Client: The target is a bacterial GIY-YIG domain-containing protein: MHYVYILKSEKDNRLYIGYSSDLKNRIKDHNEGLVGATKHRRPLELIYYEAYNDKKLAREREIQLKKFGSSYQGLIKRLKLK
The starting antibody Fv is: VH: EVQLQESGPSLVKPSQTLSLTCSVTGDSINSQSWSWIRKFPGNKLEYMGYIMLMDYTDYHPSLKSRISITRDTSKNQYYLQLNSVTTEDTATYYCASSMKDVWGAGTTVTVSS VL: DIVLTQSPATLSVTPGDSVSLSCRASQSVENYLHWYQQKSHESPRLLIKYASTLESGIPSRFSGSGSGTDFTLSINSVETEDFGMYFCQQVLYSPRTFGGGTKLEIK

The two are predicted to dock like this:
Amino acid sequence: MHYVYILKSEKDNRLYIGYSSDLKNRIKDHNEGLVGATKHRRPLELIYYEAYNDKKLAREREIQLKKFGSSYQGLIKRLKLK
Amino acid sequence: EVQLQESGPSLVKPSQTLSLTCSVTGDSINSQSWSWIRKFPGNKLEYMGYIMLMDYTDYHPSLKSRISITRDTSKNQYYLQLNSVTTEDTATYYCASSMKDVWGAGTTVTVSS
Amino acid sequence: DIVLTQSPATLSVTPGDSVSLSCRASQSVENYLHWYQQKSHESPRLLIKYASTLESGIPSRFSGSGSGTDFTLSINSVETEDFGMYFCQQVLYSPRTFGGGTKLEIK
């Protein structure tokens, strides 16, 4: 399975969007400080994920969410996030 | 507005399994991560572990062989199971929000013959 | 595991005194240190996040300082409701760990 996920930082209350084929190990890496983009934003909490059986579809979804356009805003509204 | 309440036995015999429930109201169990902390006689605190989405857990290494934290979204509850208890597991057990300062009132568990 | 050593173990003071409580980490935890207060028969209450950030609703007489391995909780003009246990907690490394606590008691 291929996952597109959202973490929330306890430190700054902002979101992080990522992709992984091994989400549990990826969360561990984030919280151990092994991911540069989130090293200084720890601790991180998994608040949402989507699973795809096709890597290309997961990567396309990640790209669309990271544009912070209508796909992102629609998801944030459905999850009642700000 | 988020409230947590521990429930379970106050007395457990050595070698048995300690099972506790945390009931969460005012928020969904899926919205954040949730932890178990215990306070020993003598006022020592130990962070036992937490659970979040995908049943991702992180446990204190000294407990890893005998602890289990699980959740049930239909009941909006999460659970502590501690196997093979000894008198050294006598403590007050708290459930708590991992990201916010919201704690249950605590439940005292005595392990004794 | 990261060991947090709190000193003194007990601090006896008169209301109105100003005090400082120490927490030392066995290795750097950067600013990932929190301070909690626990009064008798109550759950812990967060006072200070990330070494120096005062939690909402906590009186301004509480303050925190330090980074790396040395941290201090200061209470200006101790009030009678301030007596109880104080714990530091590090949240950078798994497992999260607490200090052994400092008891603040009336002299």

Consultant: All the structures and binding changes here are computational predictions, not observations.

Client: The first step changes heavy tyrosine 56 to asparagine and light arginine 96 to isoleucine, numbering sequentially along each chain. Is that enhancing, neutral or detrimental?

Consultant: Strongly detrimental, by prediction. Heavy Tyr56, in CDR-H2, lies against the target's helical Lys24, Ile27 and Lys28, while light Arg96 grazes target Glu10 and Pro43. The variant has no reliable modelled placement, so neither change can be singled out. The start remains the current lead.

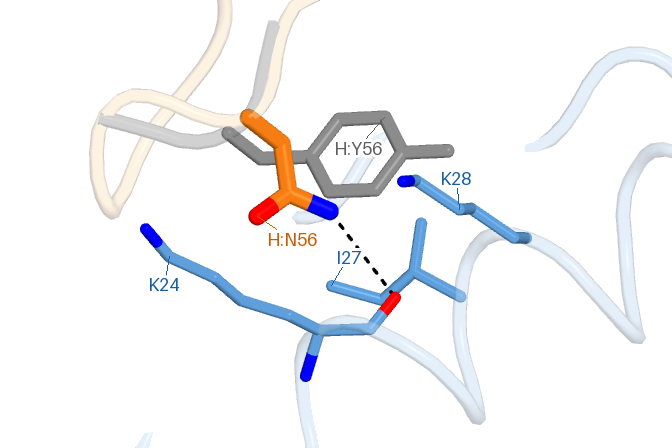
Heavy tyrosine 56 to asparagine by target Lys24, Ile27 and Lys28, with the old side chain gray, the new orange and the target blue. The close-ups each come from a single predicted structure, whose polar contacts are dashed; the text counts only contacts that most of the models share.

Client: Does binding rise with heavy glutamine 32 to serine and heavy tyrosine 56 to isoleucine?

Consultant: No, predicted binding stays about flat, so neither is kept. In CDR-H1, Ser32 hydrogen-bonds to target Glu45, replacing Gln32's backbone bond. Ile56 gives up target Lys28 but still meets Lys24 and Ile27, suggesting that a ring is not essential there.

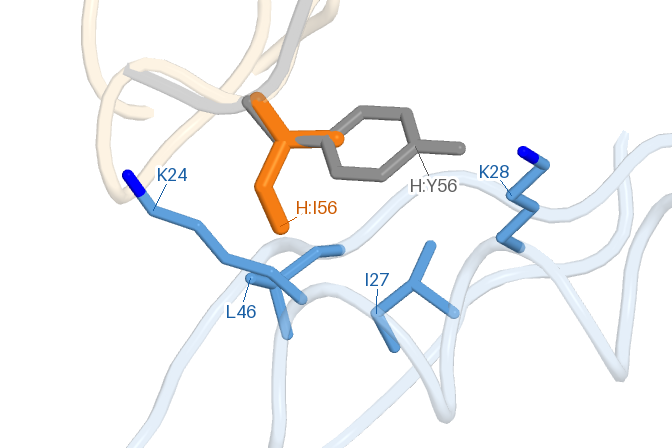
Heavy tyrosine 56 to isoleucine, with target Lys24, Ile27, Lys28 and Leu46.

Client: Should heavy tyrosine 56 to threonine and light leucine 92 to glutamate go into affinity maturation?

Consultant: No, they seem to undermine predicted binding badly. Light Leu92, in CDR-L3, only brushes target Asn31 and Arg42. Threonine may be too small and polar to replace Tyr56 against the helix, but no dependable complex emerges to confirm that.

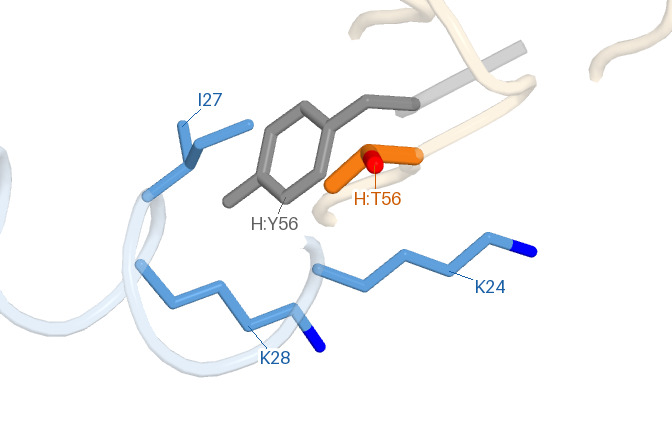
Heavy tyrosine 56 to threonine near target Lys24, Ile27 and Lys28.

Client: Is binding better after heavy tyrosine 56 to glutamine and light leucine 92 to isoleucine, or not?

Consultant: It is predicted to be worse. Gln56 stays against target Lys24 and Ile27 and hydrogen-bonds to the Lys24 backbone, but loses Lys28. Light Ile92 settles against target Arg42. Perhaps these gains cannot repay the lost nonpolar surface.

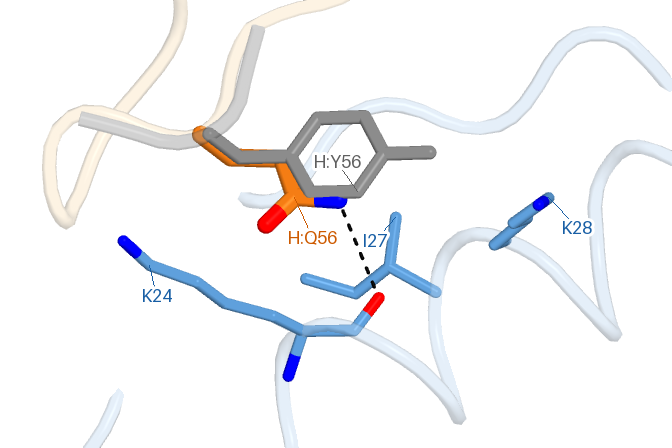
Heavy tyrosine 56 to glutamine beside target Lys24, Ile27 and Lys28.

Client: Is heavy leucine 53 to aspartate likely to hurt the interaction?

Consultant: Yes, the prediction is that it does. Leu53, in CDR-H2, rests on the target strand at Leu46, Ile47, Tyr48 and Tyr49, whereas Asp53 reaches only Leu46 and Tyr49. A charge is probably costly on this hydrophobic patch, where it sheds water without finding a partner.

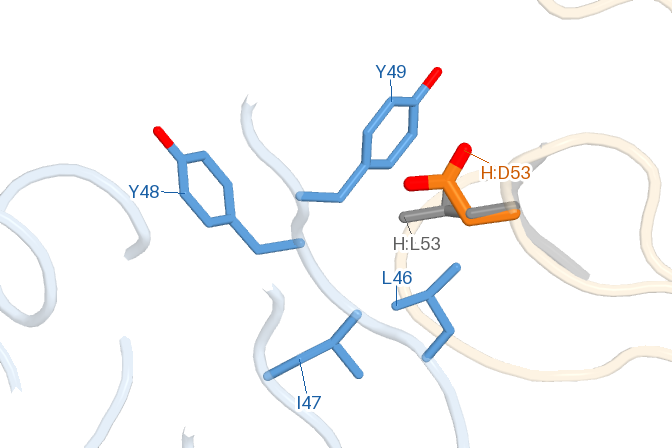
Heavy leucine 53 to aspartate, with target Leu46, Ile47, Tyr48 and Tyr49.

Client: Would heavy methionine 99 to arginine and light asparagine 31 to aspartate compromise the binder's hold?

Consultant: Unlikely; the modelled hold is about the same, and the current lead stands. Met99, in CDR-H3, touches target Glu10, Leu44 and Glu45. Arg99 keeps Glu10 and forms a salt bridge with Glu45, but approaches the like-charged Lys8. Light Asp31 turns a glancing contact with target Lys11 into a salt bridge. Repulsion and the cost of burying charges may cancel these gains.

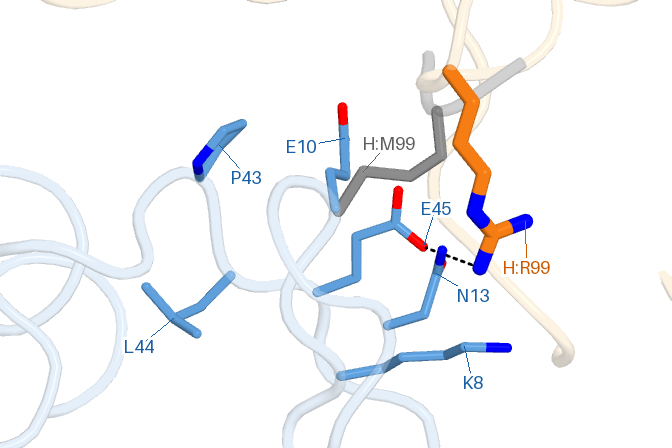
Heavy methionine 99 to arginine among target Lys8, Glu10, Leu44 and Glu45.

Client: How would you classify heavy serine 31 to threonine with heavy leucine 53 to arginine?

Consultant: As very detrimental to predicted affinity. Ser31 only skims target Glu45 and Ile47. Arginine brings charge and length to Leu53's hydrophobic patch, making it the likelier cause, though the variant cannot be placed with any certainty.

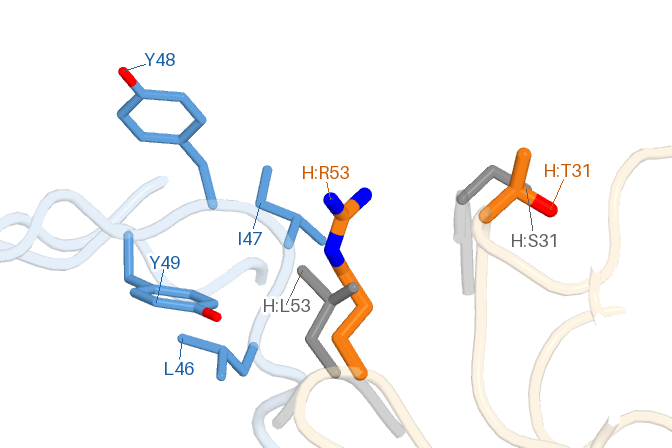
Heavy leucine 53 to arginine and serine 31 to threonine, with target Leu46 through Tyr49.

Client: Does binding rise after heavy serine 33 to alanine and heavy methionine 99 to leucine?

Consultant: Yes, computed binding rises, and this becomes the current lead. Ala33 loses serine's side-chain hydrogen bond to target Glu45 but keeps the backbone bond and close contact. Leu99 trades target Leu44 for Lys8, retaining Glu10 and Glu45. Elsewhere, heavy Ser98 gains a hydrogen bond to Glu45, light Tyr50 one to the target Lys11 backbone, and light Arg96 a salt bridge with Glu10. The pair may seat the loops better, but the credit cannot be divided.

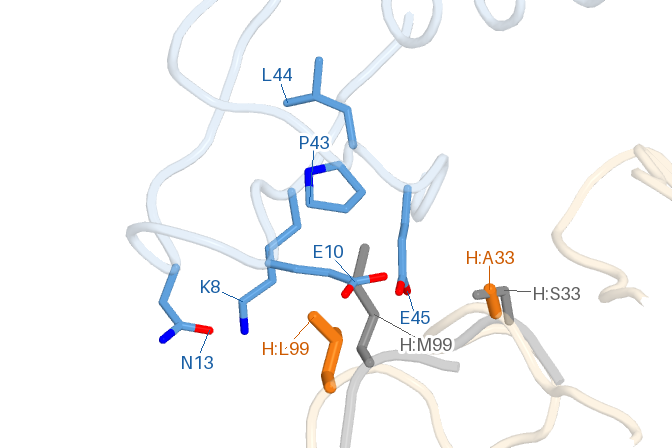
Heavy methionine 99 to leucine and serine 33 to alanine near target Lys8, Glu10, Leu44 and Glu45.

Client: Do heavy leucine 53 to tyrosine and heavy leucine 99 to isoleucine belong in the maturation round?

Consultant: No, predicted binding drops sharply. Tyr53 meets the same target strand residues as leucine, while Ile99 keeps target Glu10 and Glu45 but loses Lys8. These contacts hardly explain so large a fall.

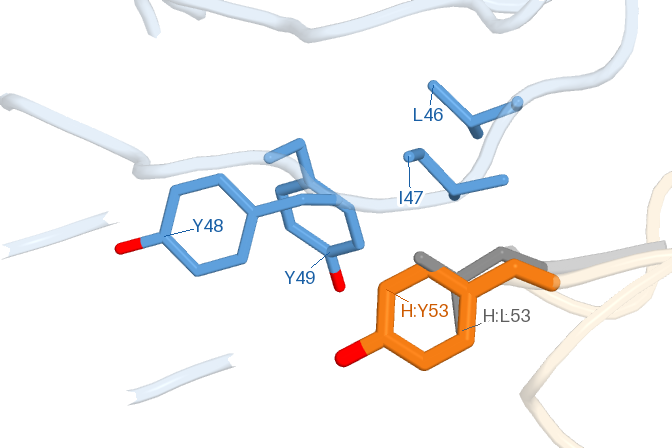
Heavy leucine 53 to tyrosine against target Leu46 through Tyr49.

Client: Is binding better after heavy serine 98 to asparagine?

Consultant: Better, yes, by prediction, and the current lead takes it on. Ser98, in CDR-H3, hydrogen-bonds to target Glu45, whereas Asn98 merely grazes Glu10 and Glu45. Light Tyr50 also loses its bond to the target Lys11 backbone. The gain belongs to this change alone, yet the contacts do not account for it.

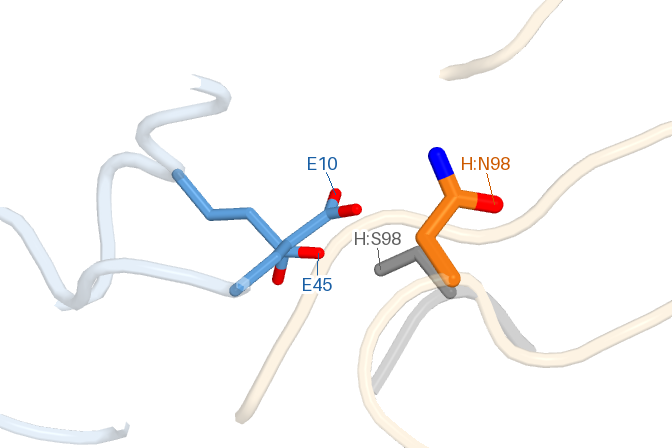
Heavy serine 98 to asparagine beside target Glu10 and Glu45.

Client: Are heavy methionine 54 to serine and heavy leucine 99 to methionine likely to hurt?

Consultant: Yes, severely in the prediction, which yields no trustworthy complex. Met54, in CDR-H2, reaches target Tyr3, Leu23, Lys24 and Tyr49, between helix and strands, and makes a backbone hydrogen bond with Lys24. Leu99 now touches target Lys8 and Glu10. Since methionine 99 is tolerated in the start, I suspect that serine 54 leaves a hydrophobic space unfilled.

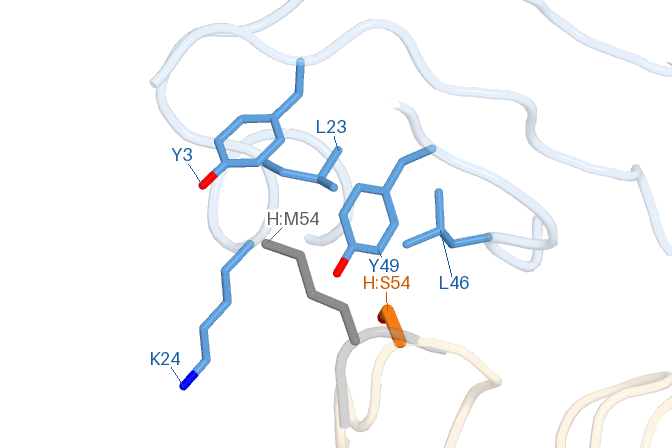
Heavy methionine 54 to serine, with target Tyr3, Leu23, Lys24, Leu46 and Tyr49.

Client: Would heavy leucine 53 to phenylalanine and light tyrosine 50 to leucine compromise the hold?

Consultant: Yes, the expected hold is far weaker, with no convincing bound arrangement. Phenylalanine may be too bulky for Leu53's place on the target strand. However, light CDR-L2 also loses the ring that lies against target Lys11, so either change could be responsible.

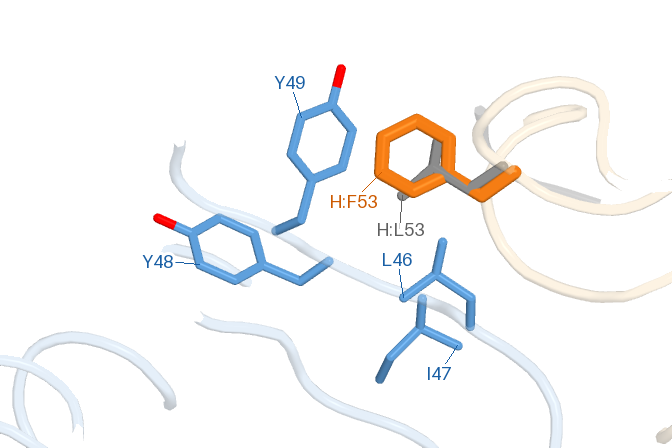
Heavy leucine 53 to phenylalanine near target Leu46 through Tyr49.

Client: Are heavy glutamine 32 to alanine and heavy methionine 52 to glutamine enhancing, neutral or detrimental?

Consultant: Detrimental, as modelled. Gln32 by now only brushes target Glu45, and Ala32 brushes Glu45 and Ile47. Gln52 exchanges methionine's packing against target Glu45 and Leu46 for a hydrogen bond to the Leu46 backbone, and light Tyr50 regains its bond to target Lys11. The nonpolar contact may be worth more than these bonds.

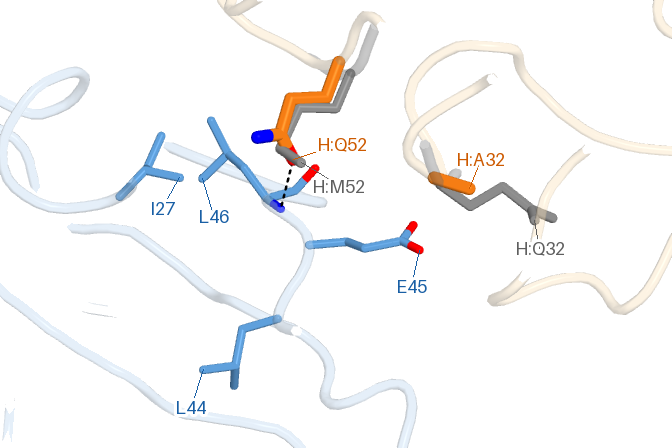
Heavy methionine 52 to glutamine and glutamine 32 to alanine, with target Ile27, Leu44, Glu45 and Leu46.

Client: Does binding rise with heavy glutamine 32 to alanine and heavy aspartate 101 to asparagine?

Consultant: Yes, predicted binding rises, and both enter the current lead. Ala32 again lightly touches target Glu45 and Ile47, and position 101 in CDR-H3 has no lasting target contact before or after. Heavy Met54 picks up target Leu46, and light Tyr50 bonds to the Lys11 backbone again. Removing a negative charge might help indirectly, as the target presents Glu10 and Glu45 to this loop, but neither change is isolated. The result also points to Gln52 as the previous step's problem.

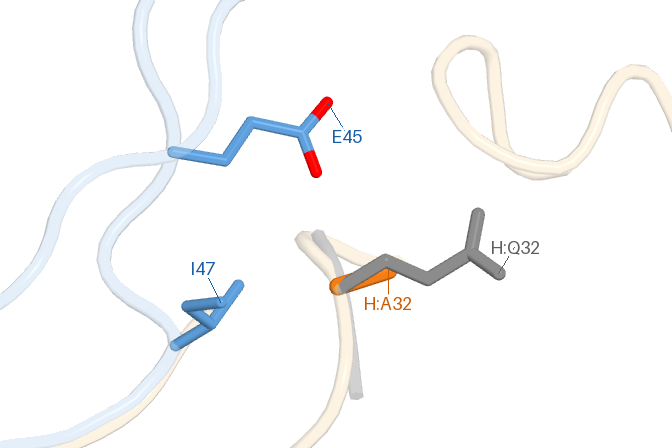
Heavy glutamine 32 to alanine beside target Glu45 and Ile47.

Client: Should heavy serine 31 to arginine and heavy leucine 53 to tyrosine go forward?

Consultant: No, they appear to weaken modelled binding greatly. Where Ser31 skims target Ile47, Arg31 lies against Ile47 and Leu79 and hydrogen-bonds to the Leu79 backbone. Tyr53 retains leucine's partners, so the contacts leave the loss unexplained. Still, both steps containing Tyr53 fare badly, hinting that the ring fits poorly.

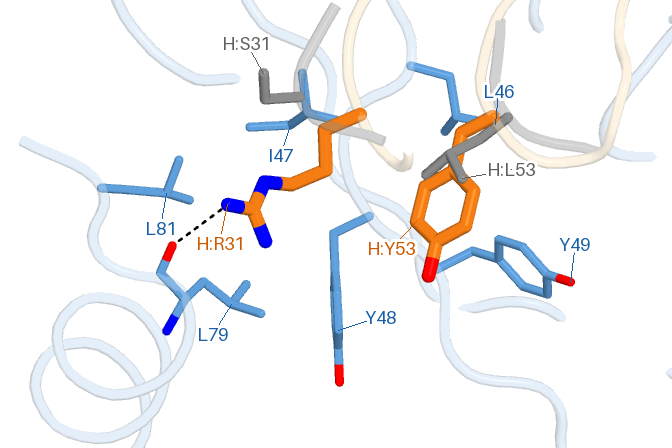
Heavy leucine 53 to tyrosine and serine 31 to arginine, with target Leu46 through Tyr49, Leu79 and Leu81.

Client: Is binding better after heavy serine 31 to aspartate and heavy tyrosine 56 to methionine?

Consultant: No, it is computed to be worse. Asp31 grazes target Ile47 as serine does, and Met56 keeps tyrosine's contacts with target Lys24 and Ile27. Heavy Met54 now leans on Lys24 but loses its backbone hydrogen bond there. That loss, or a charge beside Ile47, may be the cost.

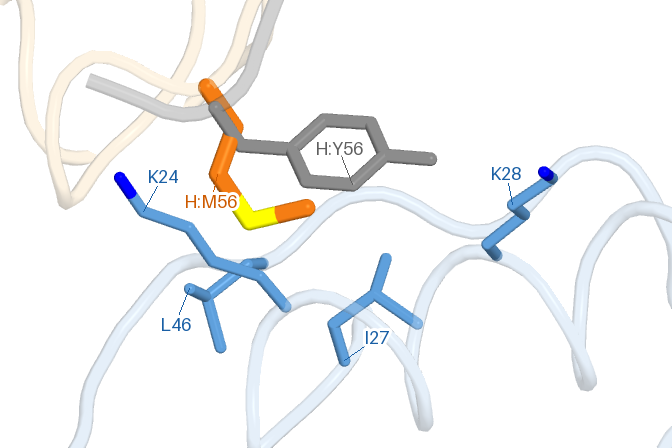
Heavy tyrosine 56 to methionine, with target Lys24, Ile27, Lys28 and Leu46.

Client: Which design is best overall?

Consultant: The current lead, with heavy Ala32, Ala33, Asn98, Leu99 and Asn101 and an unchanged light chain. It has a confidently modelled interface and is predicted to bind far better than the start: VH: EVQLQESGPSLVKPSQTLSLTCSVTGDSINSAAWSWIRKFPGNKLEYMGYIMLMDYTDYHPSLKSRISITRDTSKNQYYLQLNSVTTEDTATYYCASNLKNVWGAGTTVTVSS VL: DIVLTQSPATLSVTPGDSVSLSCRASQSVENYLHWYQQKSHESPRLLIKYASTLESGIPSRFSGSGSGTDFTLSINSVETEDFGMYFCQQVLYSPRTFGGGTKLEIK

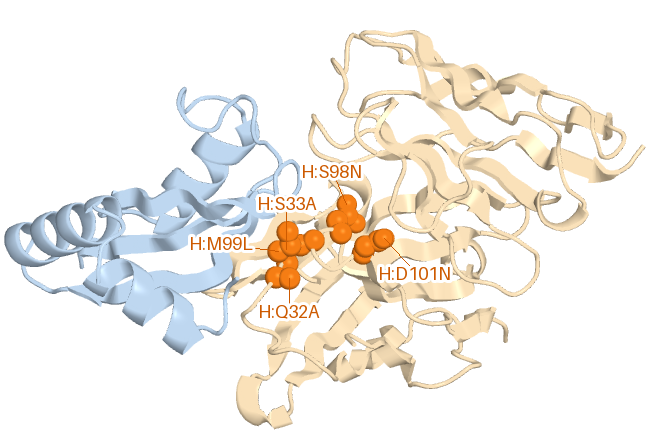
The final complex, target pale blue and binder pale orange, with side chains that differ from the start as orange spheres.

Client: What does this target want from a binder?

Consultant: The predictions favor a hydrophobic heavy CDR-H2: Met52 against target Glu45 and Leu46, Leu53 along Leu46 through Tyr49, and Met54 reaching Tyr3, Leu23, Leu46 and Tyr49. Heavy 56 suits tyrosine, or perhaps isoleucine, against target Lys24 and Ile27.

They also favor small heavy Ala33 with its backbone bond to target Glu45, Leu99 against Lys8, Glu10 and Glu45, and Asn98, Ala32 and Asn101 in support. On the light chain, Tyr32 covers target Arg42 and Pro43, Val91 meets Pro43, Tyr50 holds Lys11, and Arg96 pairs with Glu10.

The predictions argue against charged or aromatic residues at heavy 53, and against polar replacements at heavy 52, 54 and 56, though most of that evidence comes from paired changes. An added hydrogen bond or salt bridge does not by itself promise better predicted binding.